Student: Which surface of the target does this nanobody cover? The target is a predicted bacterial RNA-binding protein, YcfA, of the HicA-like mRNA interferase family.

Target sequence: MSPKRPTETPKEVIRRLLADGWTERRGKGDHRNFVKPGHGVVTVDTGVREIPIGTLRNIYRVAGWPW

Starting nanobody: QVQLQESGGGLVQAGGSLRLSCAASGSISNILFMGWYRQAPGKEREFVAGIDDIGRINYADSVKGRFTISRDNDTVYLQMNSLKPEDTAVYYCAAYLVDESDGGEFRQYWGQGTQVTVSS

The two are predicted to dock like this:
Amino acid sequence: MSPKRPTETPKEVIRRLLADGWTERRGKGDHRNFVKPGHGVVTVDTGVREIPIGTLRNIYRVAGWPW
Amino acid sequence: QVQLQESGGGLVQAGGSLRLSCAASGSISNILFMGWYRQAPGKEREFVAGIDDIGRINYADSVKGRFTISRDNDTVYLQMNSLKPEDTAVYYCAAYLVDESDGGEFRQYWGQGTQVTVSS
């Protein structure tokens, strides 16, 4: 049985990205783009209260964080 | 209008120390993160150290044990010990904060940079 995965807010994810050396590049509005040399782009939708679990898993994959 | 102002750069011999400061000023309501990046000639800008609004600290592997980041309100510091020629770069302060005059959204802000040169 798969464990329940708690969701995270956009602010929590952004805080972790910044602490992991990601920086925000270009963009206005709710979709914020983060980059780090040697990685793909992480986009965070700041217009939602909680990031959908499938989107969060993809963020973790691109960021190289253990799920 | 938010501004980040770095200070403390300079020329130092290998093994020496420098302390960088970065003060954020302006219509600031919230600072989620402050940190330091550096860029040497011909290289990409790289993360050095950062501290977030809940006190979590992270360092690049190349500086762990030698550099210490700290924060006092809207000012972040970088104490750099045991400096090596490889640390030569322009050091940039970065902050992810809300400028009250800019609609209440978090944004990335950068300082102008301060040169650190470590001679052998």

Tutor: It covers a helix bearing Lys11, Ile14, Arg15, Leu18 and Ala19, the loop from Gly21 to Glu24, and a strand carrying Arg32 and Phe34. Numbering runs sequentially along each chain, without an antibody scheme. The structures and effects we discuss are all computed predictions, not measurements.

Student: Each step mutates the incumbent, the best binder so far. What happens with tryptophan in place of Arg56 and glycine in place of Tyr96?

Tutor: Arg56, in CDR2, grazes the target's Arg16. Tyr96, in CDR3, lies against Ile14, Leu18, Glu24 and Phe34 and hydrogen-bonds to Glu24. Predicted affinity decreases sharply, and no reliable binding arrangement emerges. Removing that well-connected ring is the likelier cause, though the mutations come together.

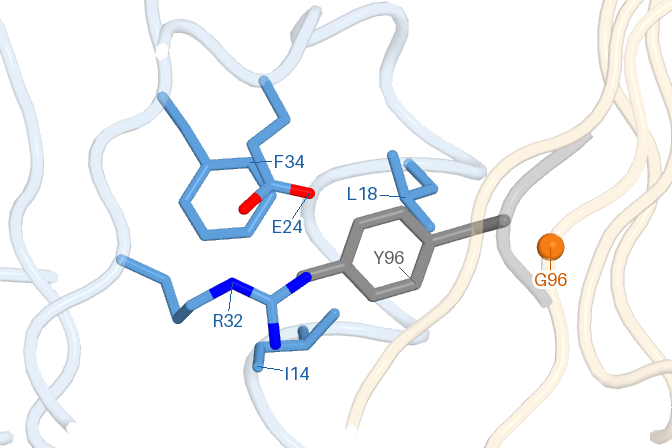
Glycine in place of Tyr96 near the target's Ile14, Leu18, Glu24 and Phe34, with the old side chain gray, the new residue orange and the target blue. Dashes in these pictures mark polar contacts in a single prediction; a bond that most other predictions lack is treated as absent in the text.

Student: What about serine in place of Leu32 and phenylalanine in place of Arg107?

Tutor: Leu32, in CDR1, rests on the target's Lys11, Ile14 and Arg15, while Arg107, in CDR3, sits near the similarly charged Arg32. The pair is a large predicted loss, with no dependable placement. Serine may be too small and polar to cover the helix, but phenylalanine could share the blame.

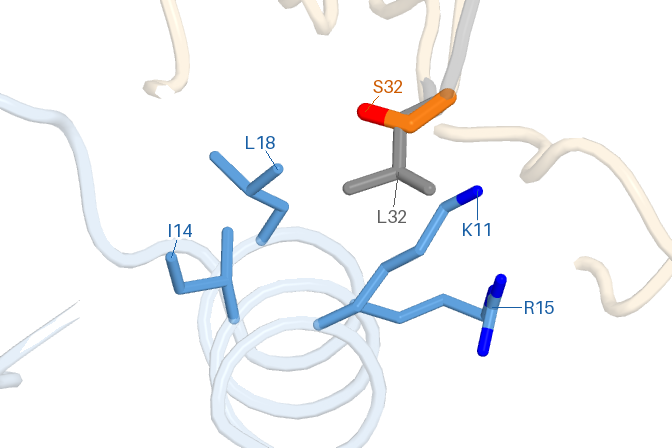
Serine in place of Leu32 near the target's Lys11, Ile14 and Arg15, with the variant laid onto the earlier pose.

Student: And isoleucine in place of Gln108?

Tutor: This CDR3 glutamine hydrogen-bonds to the target's Glu24, with both backbones taking part. The mutation is expected to reduce affinity greatly, and the binder's position becomes uncertain. Isoleucine branches right beside the backbone, which might crowd that close approach.

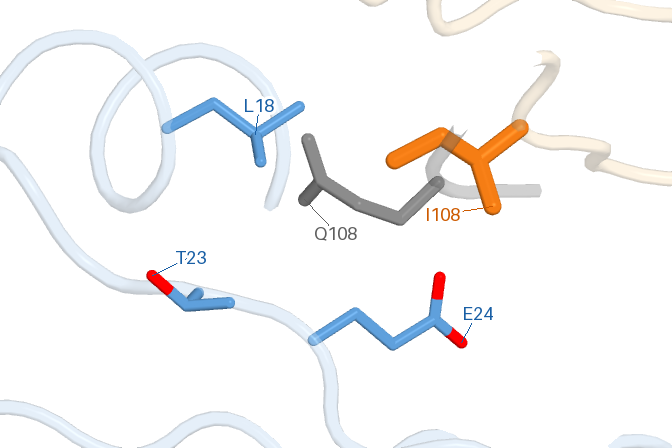
Isoleucine in place of Gln108, beside the target's Leu18, Thr23 and Glu24.

Student: How do asparagine in place of Asp53 and glycine in place of Ile54 fare?

Tutor: Both CDR2 residues meet the target's Arg15, Asp53 through a salt bridge and Ile54 through packing. Predicted affinity decreases. Asparagine only brushes Arg15 and glycine makes no lasting contact. The binder's Leu32 also leaves Ile14 and Arg15, although its Phe106 reaches Thr46. The looser hold on Arg15 probably explains the loss.

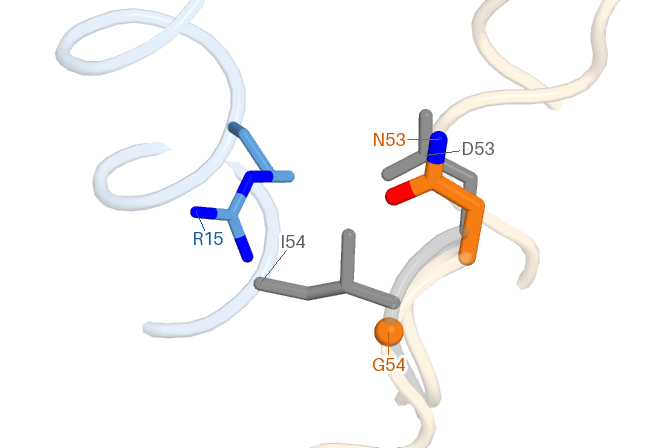
Asparagine in place of Asp53 and glycine in place of Ile54, by the target's Arg15.

Student: Suppose we have glutamate in place of Ile54 and histidine in place of Tyr96?

Tutor: Ile54 leans on the target's Arg15, and Tyr96 spans the patch around Ile14 and Leu18. This is predicted to be very harmful, leaving no trustworthy complex. Histidine's smaller, more polar ring may suit that greasy patch poorly, though its effect cannot be separated from glutamate's.

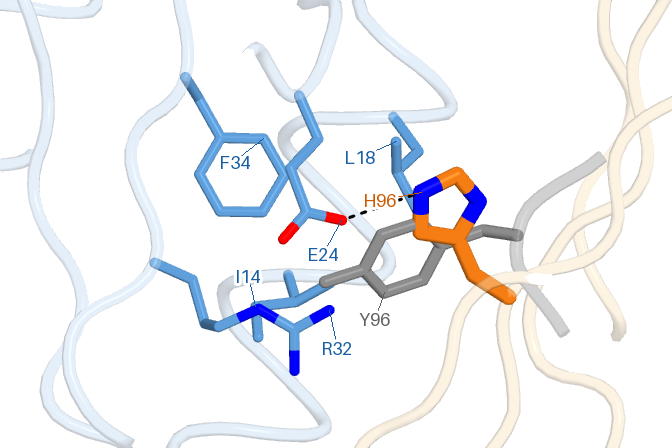
Histidine in place of Tyr96, facing the target's Ile14, Leu18, Glu24 and Phe34.

Student: What does methionine in place of Gln108 do?

Tutor: It replaces the glutamine bonded to the target's Glu24, and it is expected to enhance affinity. Methionine keeps the hydrogen bond from its own backbone and adds packing on Leu18 and Thr23, while the binder's Phe33 loses Ala19. A flexible, unbranched nonpolar chain apparently fits where isoleucine does not. The design with Met108 becomes the incumbent.

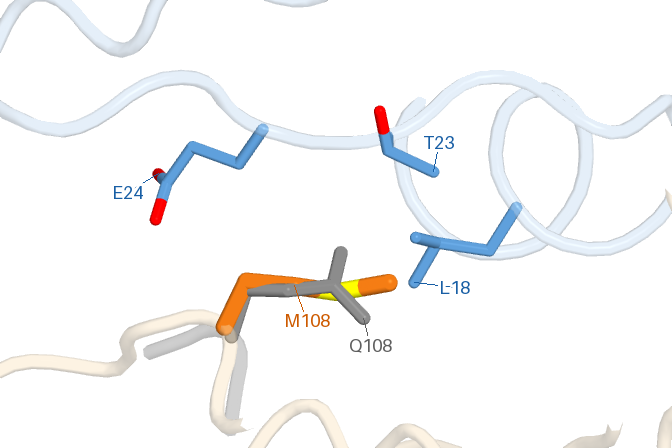
Methionine in place of Gln108, with the target's Leu18, Thr23 and Glu24.

Student: How about tyrosine in place of Leu32 and threonine in place of Asn58?

Tutor: Leu32 now touches the target's Ile14 and Arg15, and Asn58, in CDR2, touches Ala19. The result is a predicted loss. Tyrosine adds packing on Lys11 and a hydrogen bond to its backbone, threonine keeps Ala19, and the binder's Asp52 gains a salt bridge to Arg15. In CDR3, however, Tyr96 loses the target's Phe34, Phe106 loses Lys11 and Met108 loses Leu18, which may outweigh the additions.

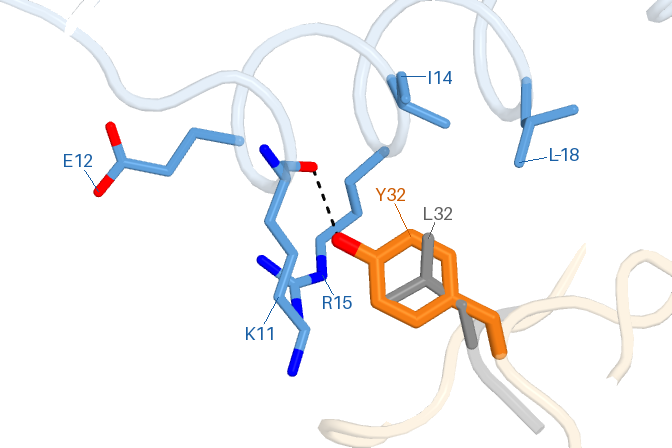
Tyrosine in place of Leu32, near the target's Lys11, Ile14 and Arg15.

Student: And leucine in place of Ile54 with phenylalanine in place of Tyr96?

Tutor: Here Ile54 only skims the target's Arg15, while Tyr96 retains its broad packing and its bond to Glu24. Predicted affinity decreases steeply. Leucine also just skims Arg15; phenylalanine keeps Ile14 and Leu18 but loses Glu24 and Phe34. The binder shifts, breaking the salt bridge from its Glu105 to Arg32. Tyrosine's hydroxyl may help set the orientation, although this step does not isolate it.

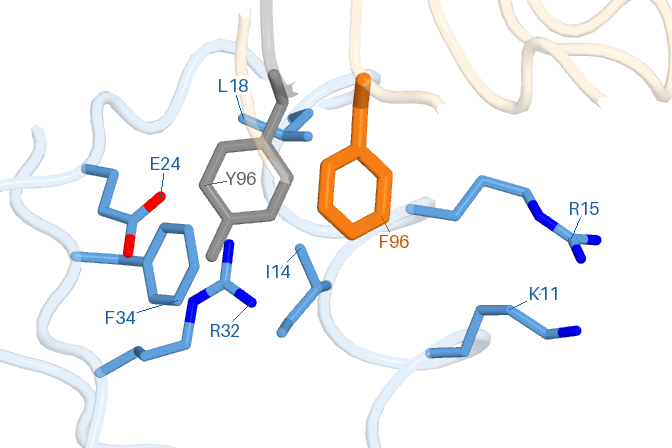
Phenylalanine in place of Tyr96, among the target's Ile14, Leu18, Glu24 and Phe34.

Student: What follows from glutamine in place of Asp52 and histidine in place of Arg107?

Tutor: Asp52, in CDR2, lies against the target's Arg15. Arg107 hydrogen-bonds to the Gly27 backbone but sits close to positive Arg32. Predicted affinity increases, and both mutations carry forward. Glutamine keeps the packing and reaches Arg15's backbone with a hydrogen bond, while histidine lightly touches Glu24, Gly27 and Arg32. The new bond, reduced repulsion or both could be responsible.

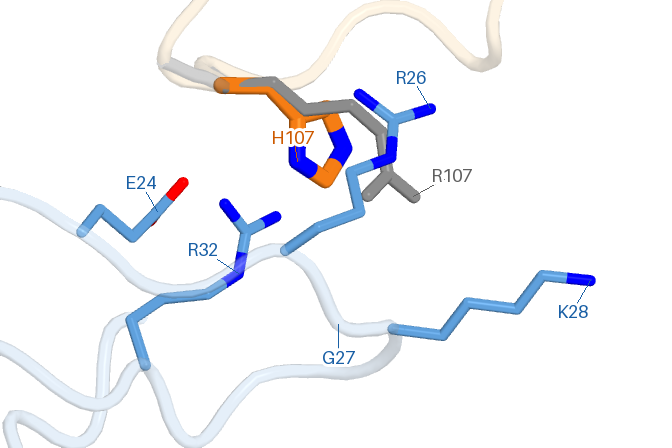
Histidine in place of Arg107, near the target's Glu24, Gly27 and Arg32.

Student: Next, aspartate in place of Glu105 and phenylalanine in place of Met108?

Tutor: Glu105, in CDR3, pairs with the target's Arg32 but also approaches negative Asp30. Met108 touches Thr23 and bonds through its backbone to Glu24. Together the mutations are predicted to be helpful and join the incumbent. The shorter aspartate keeps the salt bridge without nearing Asp30, and phenylalanine covers Leu18, Thr23 and Glu24 with the backbone bond intact. Either may contribute. Elsewhere, the binder's Gln52 gains a further hydrogen bond to Arg15, while its Tyr96 gives up Phe34 and the Glu24 bond.

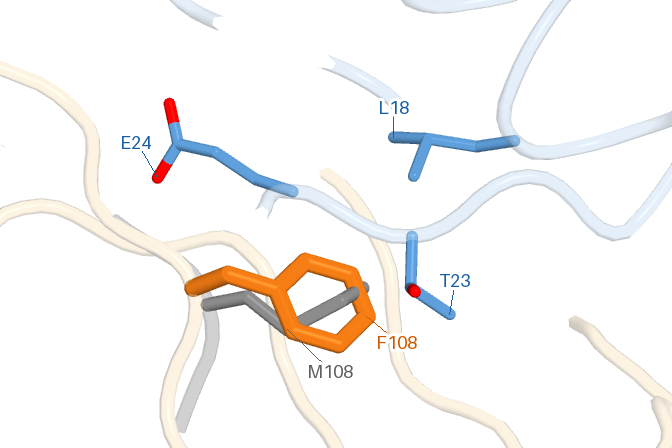
Phenylalanine in place of Met108, alongside the target's Leu18, Thr23 and Glu24.

Student: Does aspartate in place of Ser101 matter?

Tutor: This CDR3 serine has no stable contact with the target. The mutation is predicted to be harmless, with essentially no change. Aspartate finds no partner either, which probably explains why. The incumbent keeps serine.

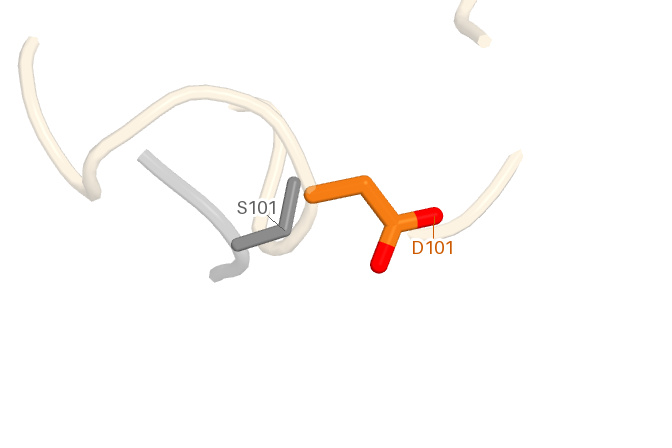
Aspartate in place of Ser101, with no target residue close enough to be drawn.

Student: What about arginine in place of Tyr96?

Tutor: Tyrosine now rests on the target's Ile14 and Leu18. This mutation alone brings a large predicted loss, and no convincing complex forms. A flexible, charged chain is presumably a poor substitute for a ring on that hydrophobic surface.

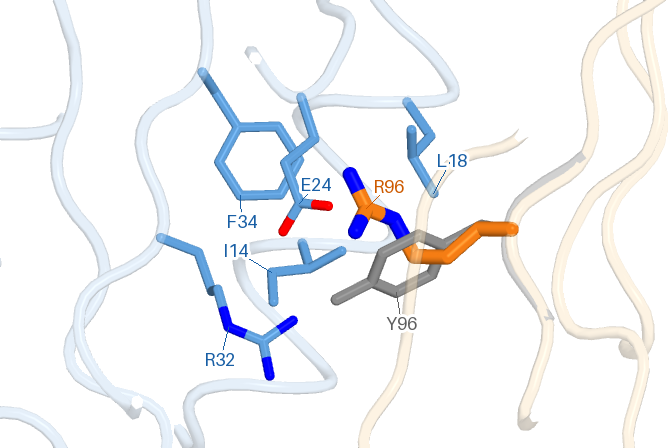
Arginine in place of Tyr96 near the target's Ile14 and Leu18, with the variant superposed on the earlier pose.

Student: And glutamate in place of Phe33?

Tutor: Phe33, in CDR1, sits on the target's Leu18. The mutation is expected to reduce affinity severely, with no reliable placement. It likely trades hydrophobic packing for a charge that is costly to bury against leucine.

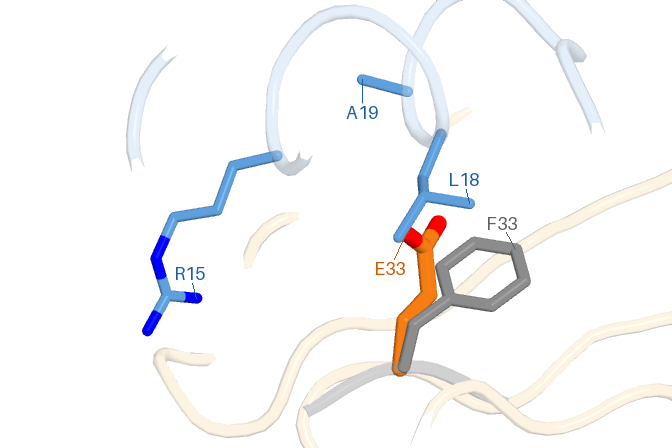
Glutamate in place of Phe33 near the target's Arg15, Leu18 and Ala19, with the variant laid onto the earlier pose.

Student: How does leucine in place of Phe108 compare?

Tutor: The ring covers the target's Leu18, Thr23 and Glu24, and its backbone bonds to Glu24. Predicted affinity decreases greatly. Leucine keeps only Leu18, and the binder's Gln52 loses its hydrogen bonds to Arg15, though framework Tyr37 gains one to the Leu18 backbone. Given methionine's showing, shape seems to matter as well as hydrophobicity: a short, branched chain may not lie well along this loop.

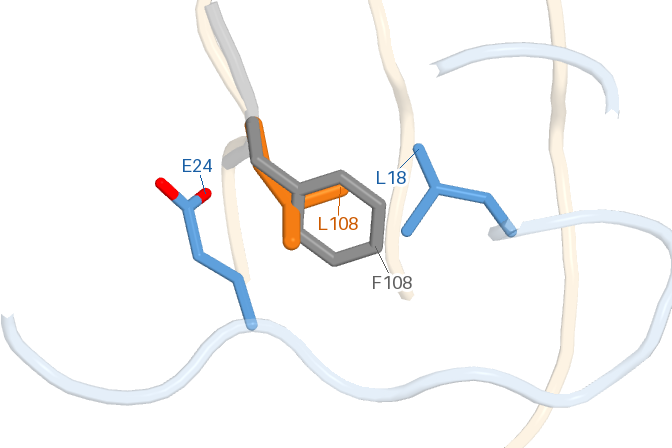
Leucine in place of Phe108 by the target's Leu18 and Glu24, with the old binder laid onto the new pose.

Student: What of lysine in place of Arg56 and isoleucine in place of Tyr96?

Tutor: Arg56 now contacts the target's Ala19, and Tyr96 covers Ile14 and Leu18. The pair is predicted to be very harmful, and the binding geometry is unresolved. Lysine preserves the charge, so the missing ring is the stronger suspect, without being proven responsible.

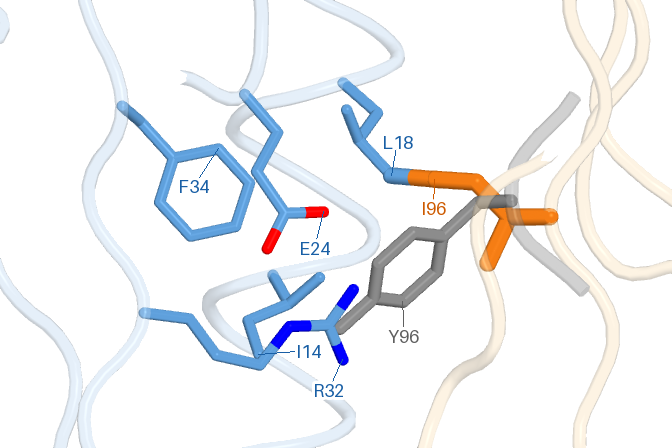
Isoleucine in place of Tyr96, near the target's Ile14, Leu18 and Phe34.

Student: And methionine in place of Tyr96 with histidine in place of Phe108?

Tutor: Both original rings meet the target's Leu18, with Tyr96 extending to Ile14 and Phe108 to Thr23 and Glu24. A large predicted loss follows, with no dependable complex. Methionine lacks a ring and histidine is more polar than phenylalanine, so either might weaken the packing around Leu18.

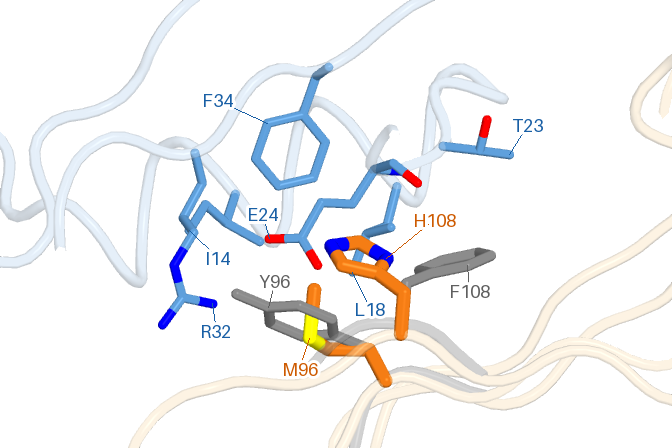
Methionine in place of Tyr96 and histidine in place of Phe108 near the target's Ile14, Leu18 and Glu24, with the variant laid onto the earlier pose.

Student: What happens with leucine in place of Tyr96 and proline in place of Phe106?

Tutor: Tyr96 lies on the target's Ile14 and Leu18, and Phe106, in CDR3, bonds through its backbone to Arg32. This is expected to reduce affinity drastically, leaving the placement uncertain. Besides the lost tyrosine ring, proline restricts the backbone and removes its amide hydrogen, which could disturb the Arg32 contact.

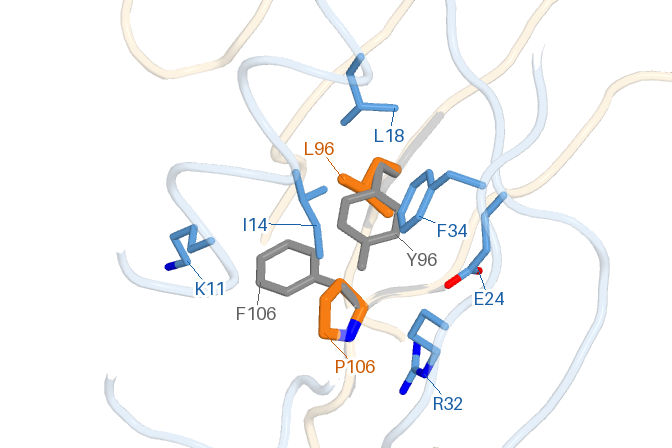
Leucine in place of Tyr96 and proline in place of Phe106 near the target's Ile14, Leu18 and Arg32, with the variant laid onto the earlier pose.

Student: How about glutamine in place of Ile54 and valine in place of Phe108?

Tutor: Ile54 packs against the target's Arg15, and Phe108 against Leu18, Thr23 and Glu24. Predicted affinity decreases sharply. The binder shifts: glutamine makes no lasting contact, valine only grazes its neighbors, and the Glu24 backbone bond disappears, as do Gln52's bonds to Arg15. Valine fits the pattern of branched aliphatic chains faring badly at 108, though glutamine may contribute.

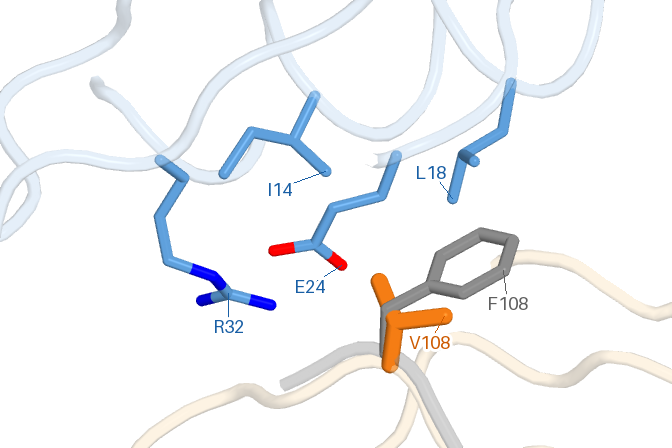
Valine in place of Phe108 near the target's Ile14, Leu18, Glu24 and Arg32, with the old binder laid onto the new pose.

Student: Which design comes out best overall?

Tutor: The one with Gln52, Asp105, His107 and Phe108. It is a large predicted gain over the start, with a confidently modelled interface.

Final nanobody: QVQLQESGGGLVQAGGSLRLSCAASGSISNILFMGWYRQAPGKEREFVAGIQDIGRINYADSVKGRFTISRDNDTVYLQMNSLKPEDTAVYYCAAYLVDESDGGDFHFYWGQGTQVTVSS

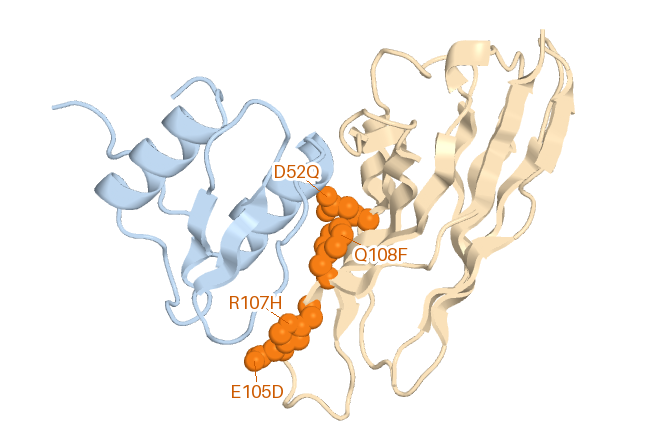
The whole final complex, with the target pale blue, the binder pale orange and the side chains that differ from the start as orange spheres.

Student: So what does this target want from a binder?

Tutor: The predictions favor aromatic cover for the target's Ile14 and Leu18, supplied by the binder's Tyr96, Phe33 and Phe108. Every design replacing Tyr96 fares much worse, though only arginine is tested alone. Position 108 appears to suit phenylalanine or methionine, with a backbone hydrogen bond to Glu24.

Around that center, they favor surrounding the target's Arg15 with hydrogen bonds from Gln52, a salt bridge from Asp53 and packing from Leu32 and Ile54. The target's Arg32 takes a short acid at 105 and a backbone bond from 106, with histidine at 107 avoiding a nearby positive charge. These preferences rest on paired mutations and are less certain. The binder's framework residues Tyr37, Glu44, Phe47 and Trp110 complete the packing on Gly21, Thr23 and Pro37.

The predictions argue against charges at 33 or 96, branched aliphatic chains at 108, and loosening the hold on Arg15.